# Substitutions in a nanobody against GldH

The nanobody covers a surface made of a charged helix, the loop that follows it and a neighboring patch of strands. This surface belongs to the gliding motility-associated lipoprotein GldH from Odoribacter.

Target sequence: MKRMLNLLGILAGLVLGTGCDHTTVGYLDVRNAGYRPDTVYFKAVLNPEDPEEARRIQFEIPWQTTPIEGVQGTLPISYQIRSIVCKQGQEEAIRQFRMIRKGVIELPWDHTVPRGDYIFNLQISNEGRSLAKDSLITIIIN

Starting nanobody: QVQLVETGGGLVQPGGSLRLSCTASGFTFSDYFMTWYRQAPGKQRELVAVINADGDSTNYTDSVRGRFTISRDNTKNMVYLQMNSLKPEDTAVYYCNVFEDDSWGQGTQVTVSS

In silico complex, binder last:
Amino acid sequence: MKRMLNLLGILAGLVLGTGCDHTTVGYLDVRNAGYRPDTVYFKAVLNPEDPEEARRIQFEIPWQTTPIEGVQGTLPISYQIRSIVCKQGQEEAIRQFRMIRKGVIELPWDHTVPRGDYIFNLQISNEGRSLAKDSLITIIIN
Amino acid sequence: QVQLVETGGGLVQPGGSLRLSCTASGFTFSDYFMTWYRQAPGKQRELVAVINADGDSTNYTDSVRGRFTISRDNTKNMVYLQMNSLKPEDTAVYYCNVFEDDSWGQGTQVTVSS
């Protein structure tokens, strides 16, 4: 189905210019969804001789992104990792990356995700709407 | 610009208690892990307690575990350290911080002495 099939004034659904939102209280807008920063670096291997990395080990502090920004809609809004694009490490990445509150993506301090670039595609949902957004953040394991 | 203001220090006898407070500004407080460090005279600053952004996960260095409690109030941009059963070795300047950040406040002095 091409987007142009609905361009002729039936874009949001045939007779839809008014239909989907004129009487409802629910909405979901992800047009400006994104992370700031949208490229972040997590370590593959922590060095216990580096004081900062040693503290991460000792206190078991996970790696985290910032919360997602630019999502507006009727609460509650859920965020799910739909897919992770990477050259290698797919199985480990799927197993160990977790989505937590407000779109934060988390990795345990003792993870085994291999070095590489991991690009995240999300599904953002609330009651009645579910929208996909691709390539919102790159996590570089190095 | 990150700003951190520590309060609540003082002089207390061994076995006493103190509650430290930290007011944070200049960043989105509820997005970050918060920490308490301490620095005794002539020693390096050491991490003593960590709390996650939601406040539902904490960790401590072994020497304070069971005696100190870190907590936070994200509506007030505050982090706390409840210090019970204080010992002379707890004497230090205490600092709150954002994990992995280099911005420091003035700290608050805790002195445990008979």

All structures here are modeled, and every verdict on binding is a prediction drawn from them, not a measurement. Residues are numbered sequentially along each chain, with no antibody numbering scheme. Each trial modifies the baseline, the best design so far, and is compared with it.

## Trial 1: F33M

The binder's F33, in CDR1, rests against target loop residues I61, P62 and Q64. What happens with methionine here?

Prediction: The variant ranks worse and is set aside. M33 keeps I61 and P62 but not Q64, and binder V50 loses target I61. A flexible chain probably fills this site less well than a flat ring.

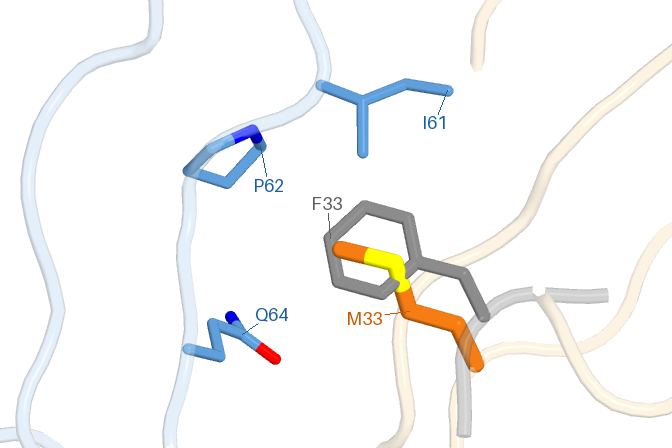
F33M beside target I61, P62 and Q64, with the old side chain gray, the new one orange and target residues blue. Only one of the repeated predictions is pictured each time, with dashes for its possible hydrogen bonds; the text goes by what most predictions agree on, which may be fewer bonds.

## Trial 2: D31F and D54W

Binder D31, in CDR1, touches target P67, while D54, in CDR2, lies against target R101 and forms a salt bridge with it. How do two aromatic replacements fare?

Prediction: The pair ranks better and becomes the baseline. F31 covers target T66, P67 and E69, and W54 spreads over I100, R101 and V104. Binder Y32 also reaches target T66, and binder D56 takes over the salt bridge to R101. The larger rings likely bury more surface, though neither substitution can be credited alone.

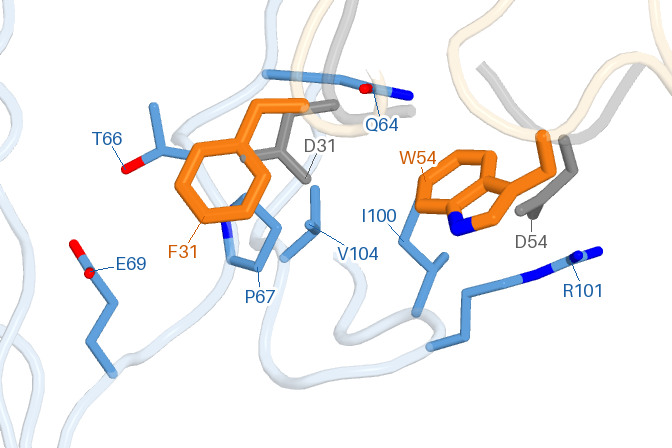
D31F and D54W with target Q64, T66, P67, E69, I100, R101 and V104.

## Trial 3: F33T

Binder F33 still sits on target I61, P62 and Q64. How does the small, branched threonine compare?

Prediction: It ranks worse, so F33 stays. T33 makes no lasting contact with the target, and binder T61 loses its hydrogen bond to target Q58. Threonine seems too short to reach the loop.

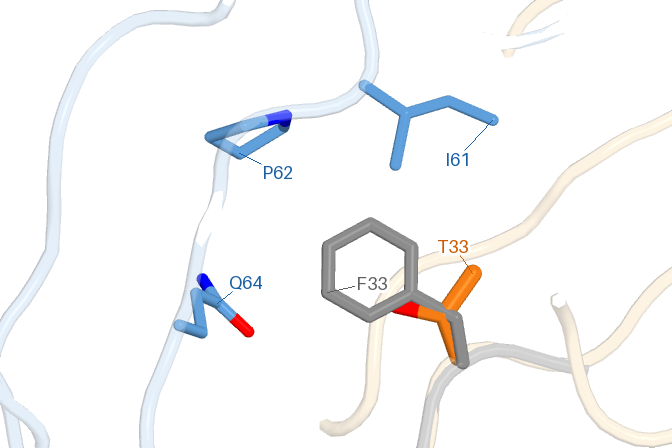
F33T with target I61, P62 and Q64.

## Trial 4: D56E and F99Y

In CDR2, binder D56 pairs with target R101; in CDR3, F99 lies against target R56 and I61. What follows from lengthening the acid and adding a hydroxyl to the ring?

Prediction: Together they are predicted to be strongly deleterious, and neither is kept. E56 retains the salt bridge, Y99 touches only I61, and binder Y32 loses target T66. The extra atoms may disturb a close fit, but either substitution could be responsible.

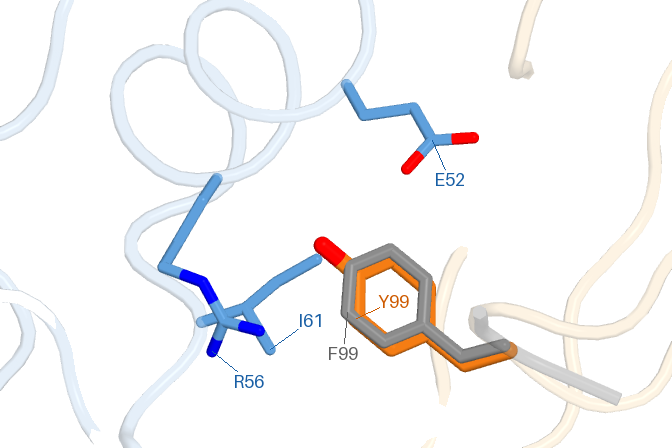
F99Y with target E52, R56 and I61.

## Trial 5: E100Y

Binder E100, in CDR3, forms a salt bridge with R56 on the target helix. What does tyrosine do in its place?

Prediction: The design ranks far worse, and E100 remains. The variant has no reliable modeled position on the target, so its contacts are unknown. Removing the charge that pairs with R56 is a plausible cause.

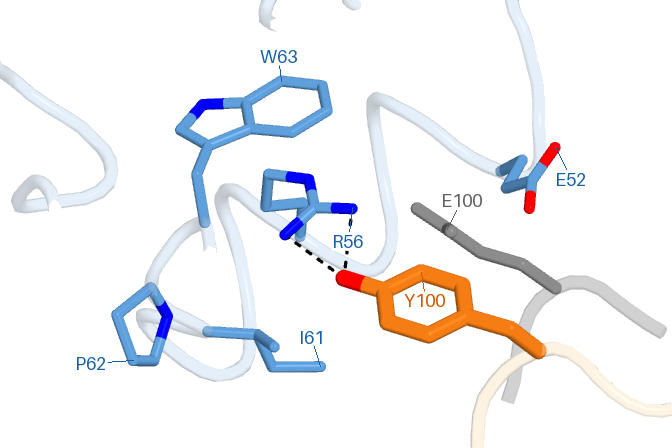
E100Y with target E52, R56, I61, P62 and W63.

## Trial 6: W54R

Binder W54 lies across target strand residues I100, R101 and V104. How does arginine fare there?

Prediction: Arginine ranks far worse and is dropped. How this variant would sit is uncertain. It probably suffers both from losing a broad nonpolar face and from bringing positive charge near R101.

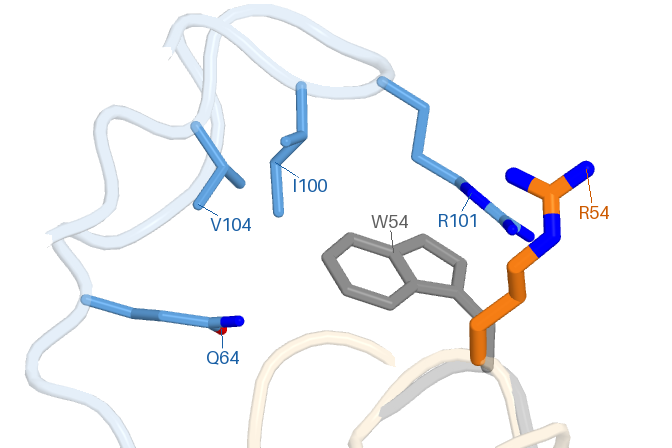
W54R laid onto the baseline's pose, with target Q64, I100, R101 and V104.

## Trial 7: F33Y

The ring of binder F33 meets target I61, P62 and Q64. What is the effect of giving it a hydroxyl?

Prediction: The substitution is predicted to be neutral, and the baseline keeps F33. Y33 holds I61 and P62 but not Q64, and binder Y32 loses target T66. This suggests that the aromatic ring matters more than either lost contact.

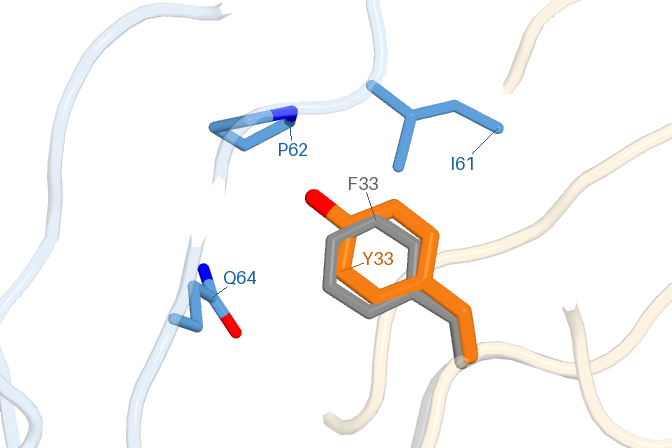
F33Y with target I61, P62 and Q64.

## Trial 8: F31Y

Binder F31 covers target loop residues T66, P67 and E69. What does a hydroxyl do on this ring?

Prediction: The variant ranks better, and Y31 joins the baseline. The ring stays against T66 and P67, and the residue now hydrogen-bonds to E69. Giving that carboxylate a polar partner while preserving the packing likely explains the gain.

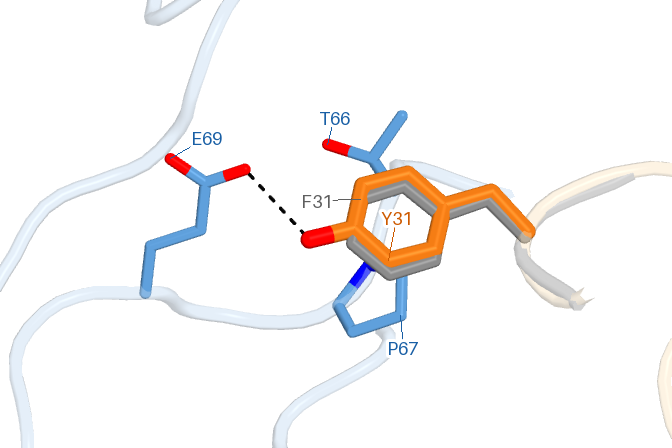
F31Y with target T66, P67 and E69.

## Trial 9: D56P

Binder D56 makes a salt bridge to target R101. How does the design respond to proline at this point in CDR2?

Prediction: Proline is predicted to be strongly deleterious, so D56 stays. No dependable arrangement of the complex emerges. Proline removes the negative charge and restricts the backbone, and either effect could unsettle CDR2.

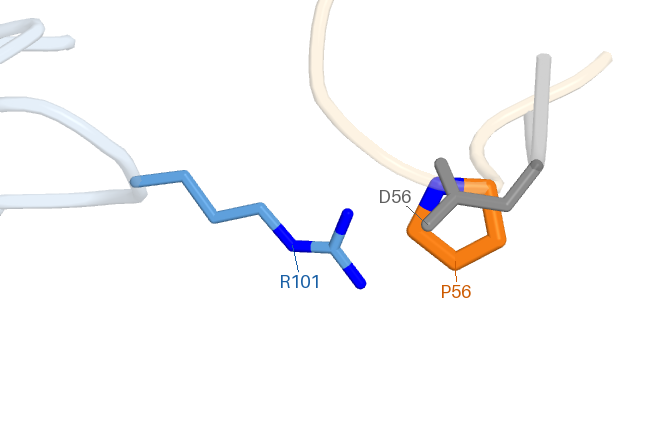
D56P with target R101.

## Trial 10: A53P

Binder A53, also in CDR2, has no persistent contact with the target. What does proline do here?

Prediction: This substitution is predicted to be beneficial and is carried forward. P53 only grazes target Q64, so its contacts hardly explain the result. It may steady the loop in a shape that suits its neighbor W54.

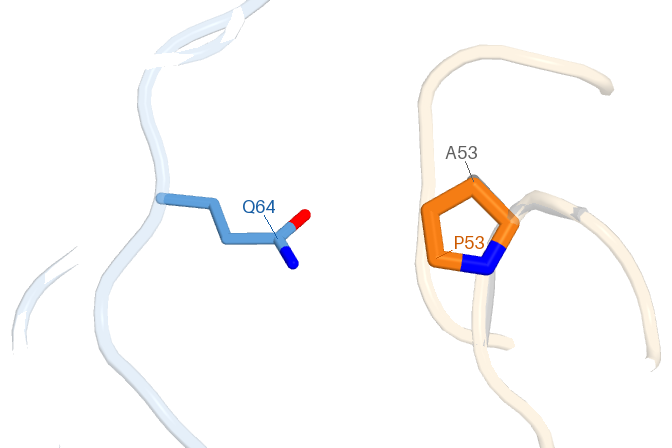
A53P with target Q64.

## Trial 11: P53E

Binder P53 just brushes target Q64. What happens when it becomes a flexible, charged glutamate?

Prediction: The two designs rank about the same, and P53 is retained. E53 lightly touches target Q64 and V104, while binder W54 loses a contact with Q64. The position seems to have room for quite different side chains, so proline's rigidity is unlikely to be the whole explanation for its advantage over alanine.

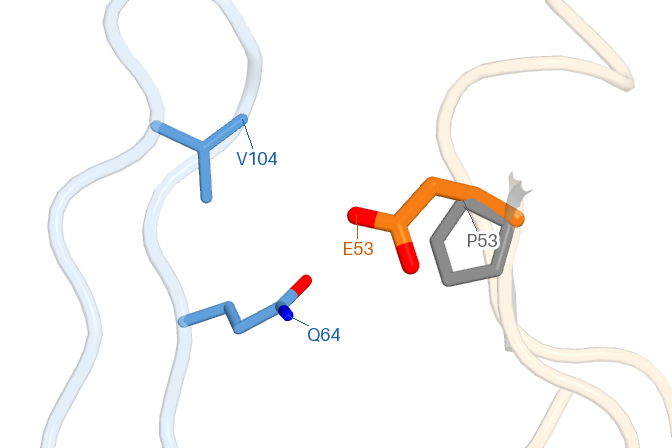
P53E with target Q64 and V104.

## Trial 12: F33S

In this baseline, binder F33 again contacts target I61, P62 and Q64. How does serine compare?

Prediction: Serine ranks far worse and is not adopted. The binder cannot be placed with confidence. Such a small polar group would presumably leave the nonpolar surface of I61 and P62 uncovered.

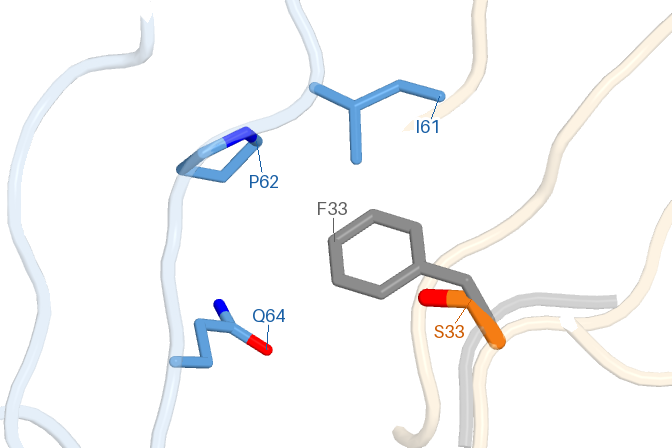
F33S with target I61, P62 and Q64.

## Trial 13: F33N

Asparagine offers a flat amide where binder F33 presents a ring to target I61, P62 and Q64. What is the result?

Prediction: The exchange is predicted to be strongly deleterious, leaving the baseline unchanged. The modeled complex is too uncertain to assign contacts. The shorter, polar amide is probably a poor partner for isoleucine and proline.

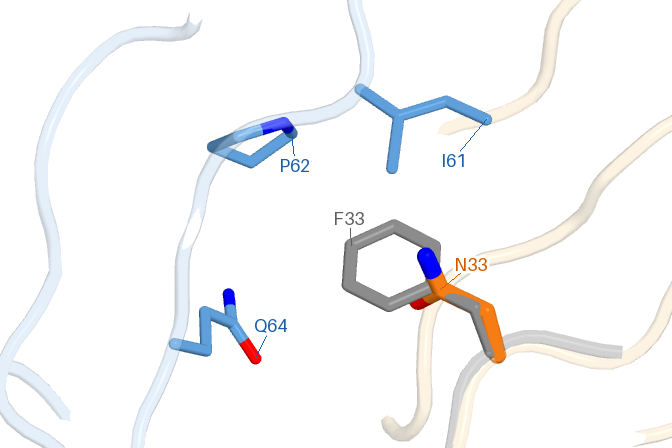
F33N laid onto the baseline's pose, with target I61, P62 and Q64.

## Trial 14: F33L

Leucine is hydrophobic, like binder F33. How does it fare against target I61, P62 and Q64?

Prediction: It ranks far worse, and F33 stays. L33 only skims I61 and Q64 and leaves P62. Binder V50 loses target I61, although binder Y31 gains packing against target E69. Hydrophobicity alone appears insufficient without the ring's reach and flat shape.

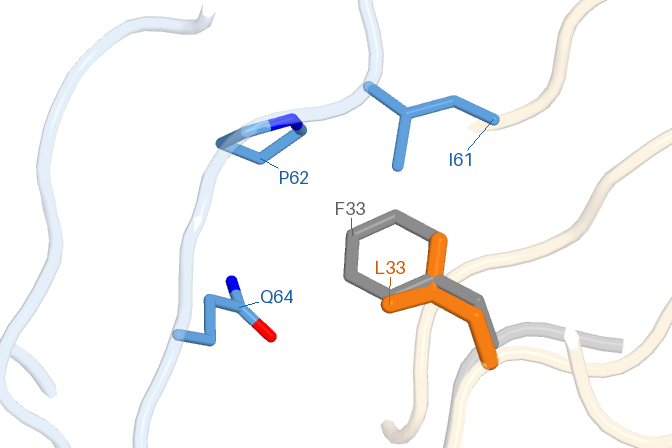
F33L with target I61, P62 and Q64.

## Trial 15: Y31Q

Binder Y31 rests on target T66 and P67 and hydrogen-bonds to E69. What happens with glutamine, another hydrogen-bond donor?

Prediction: The design ranks far worse, so Y31 remains. Q31 touches only P67, and the hydrogen bond from binder T61 to target Q58 disappears. Tyrosine's ring probably both covers the loop and holds its donor within reach of E69.

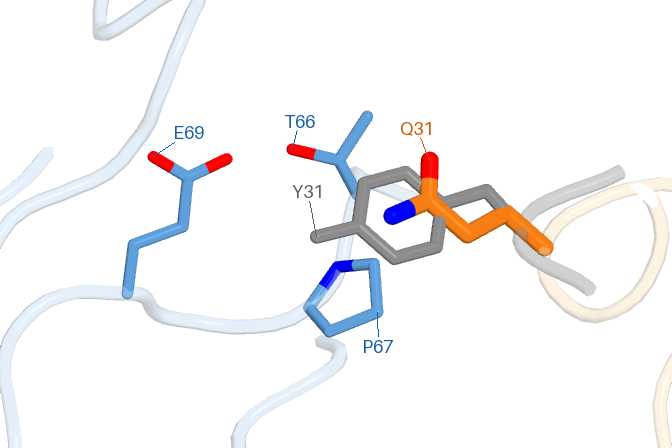
Y31Q with target T66, P67 and E69.

## Trial 16: Y31K and N59W

Binder Y31 engages target T66, P67 and E69. Binder N59, in CDR2, lies against target F59 and hydrogen-bonds to its backbone. What do lysine and tryptophan do at these positions?

Prediction: The pair is predicted to be strongly deleterious and is discarded. The variant has no trustworthy placement on the target. Lysine gives up the ring, while tryptophan may break the backbone hydrogen bond or crowd the site, but their effects cannot be separated.

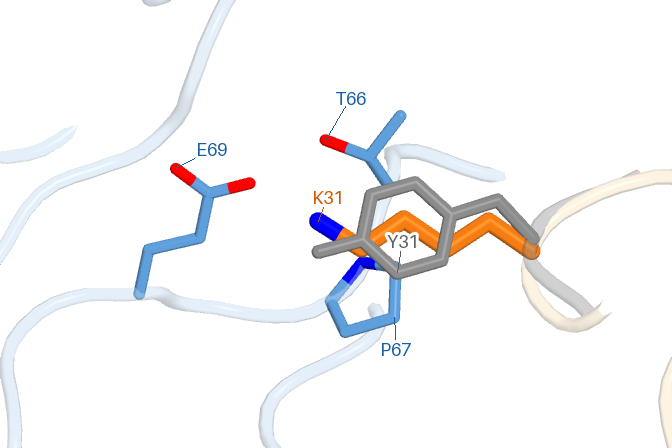
Y31K laid onto the baseline's pose, with target T66, P67 and E69.

## The design with D31Y, A53P and D54W

The best design overall is the baseline from trial 10. It ranks far better than the starting nanobody, and its interface is predicted with confidence.

Final nanobody: QVQLVETGGGLVQPGGSLRLSCTASGFTFSYYFMTWYRQAPGKQRELVAVINPWGDSTNYTDSVRGRFTISRDNTKNMVYLQMNSLKPEDTAVYYCNVFEDDSWGQGTQVTVSS

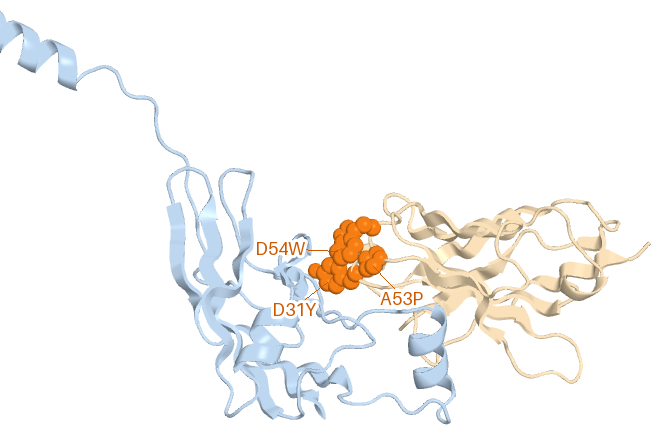
The whole final complex, with the target pale blue, the binder pale orange and the side chains from D31Y, A53P and D54W as orange spheres.

## What GldH wants from a binder

The predictions favor aromatic rings over the target's loop and strands. Binder position 33 does best with phenylalanine or tyrosine against target I61 and P62, and position 31 with a tyrosine that covers T66 and P67 and bonds to E69. Tryptophan at 54 suits target I100, R101 and V104. Beside it, position 53 makes little contact, and proline and glutamate serve about equally.

The favored design also meets the target's arginines with acids, pairing binder D56 with R101 and binder E100 with R56. It retains binder N59 and F99, which are changed only alongside other substitutions, and the untested Y37, L47, V50 and T61 along the target helix.

The predictions argue against nonaromatic residues at binder positions 31 and 33, arginine at 54, proline at 56 and tyrosine at 100. Even conservative substitutions call for care, since D56E and F99Y together rank far worse.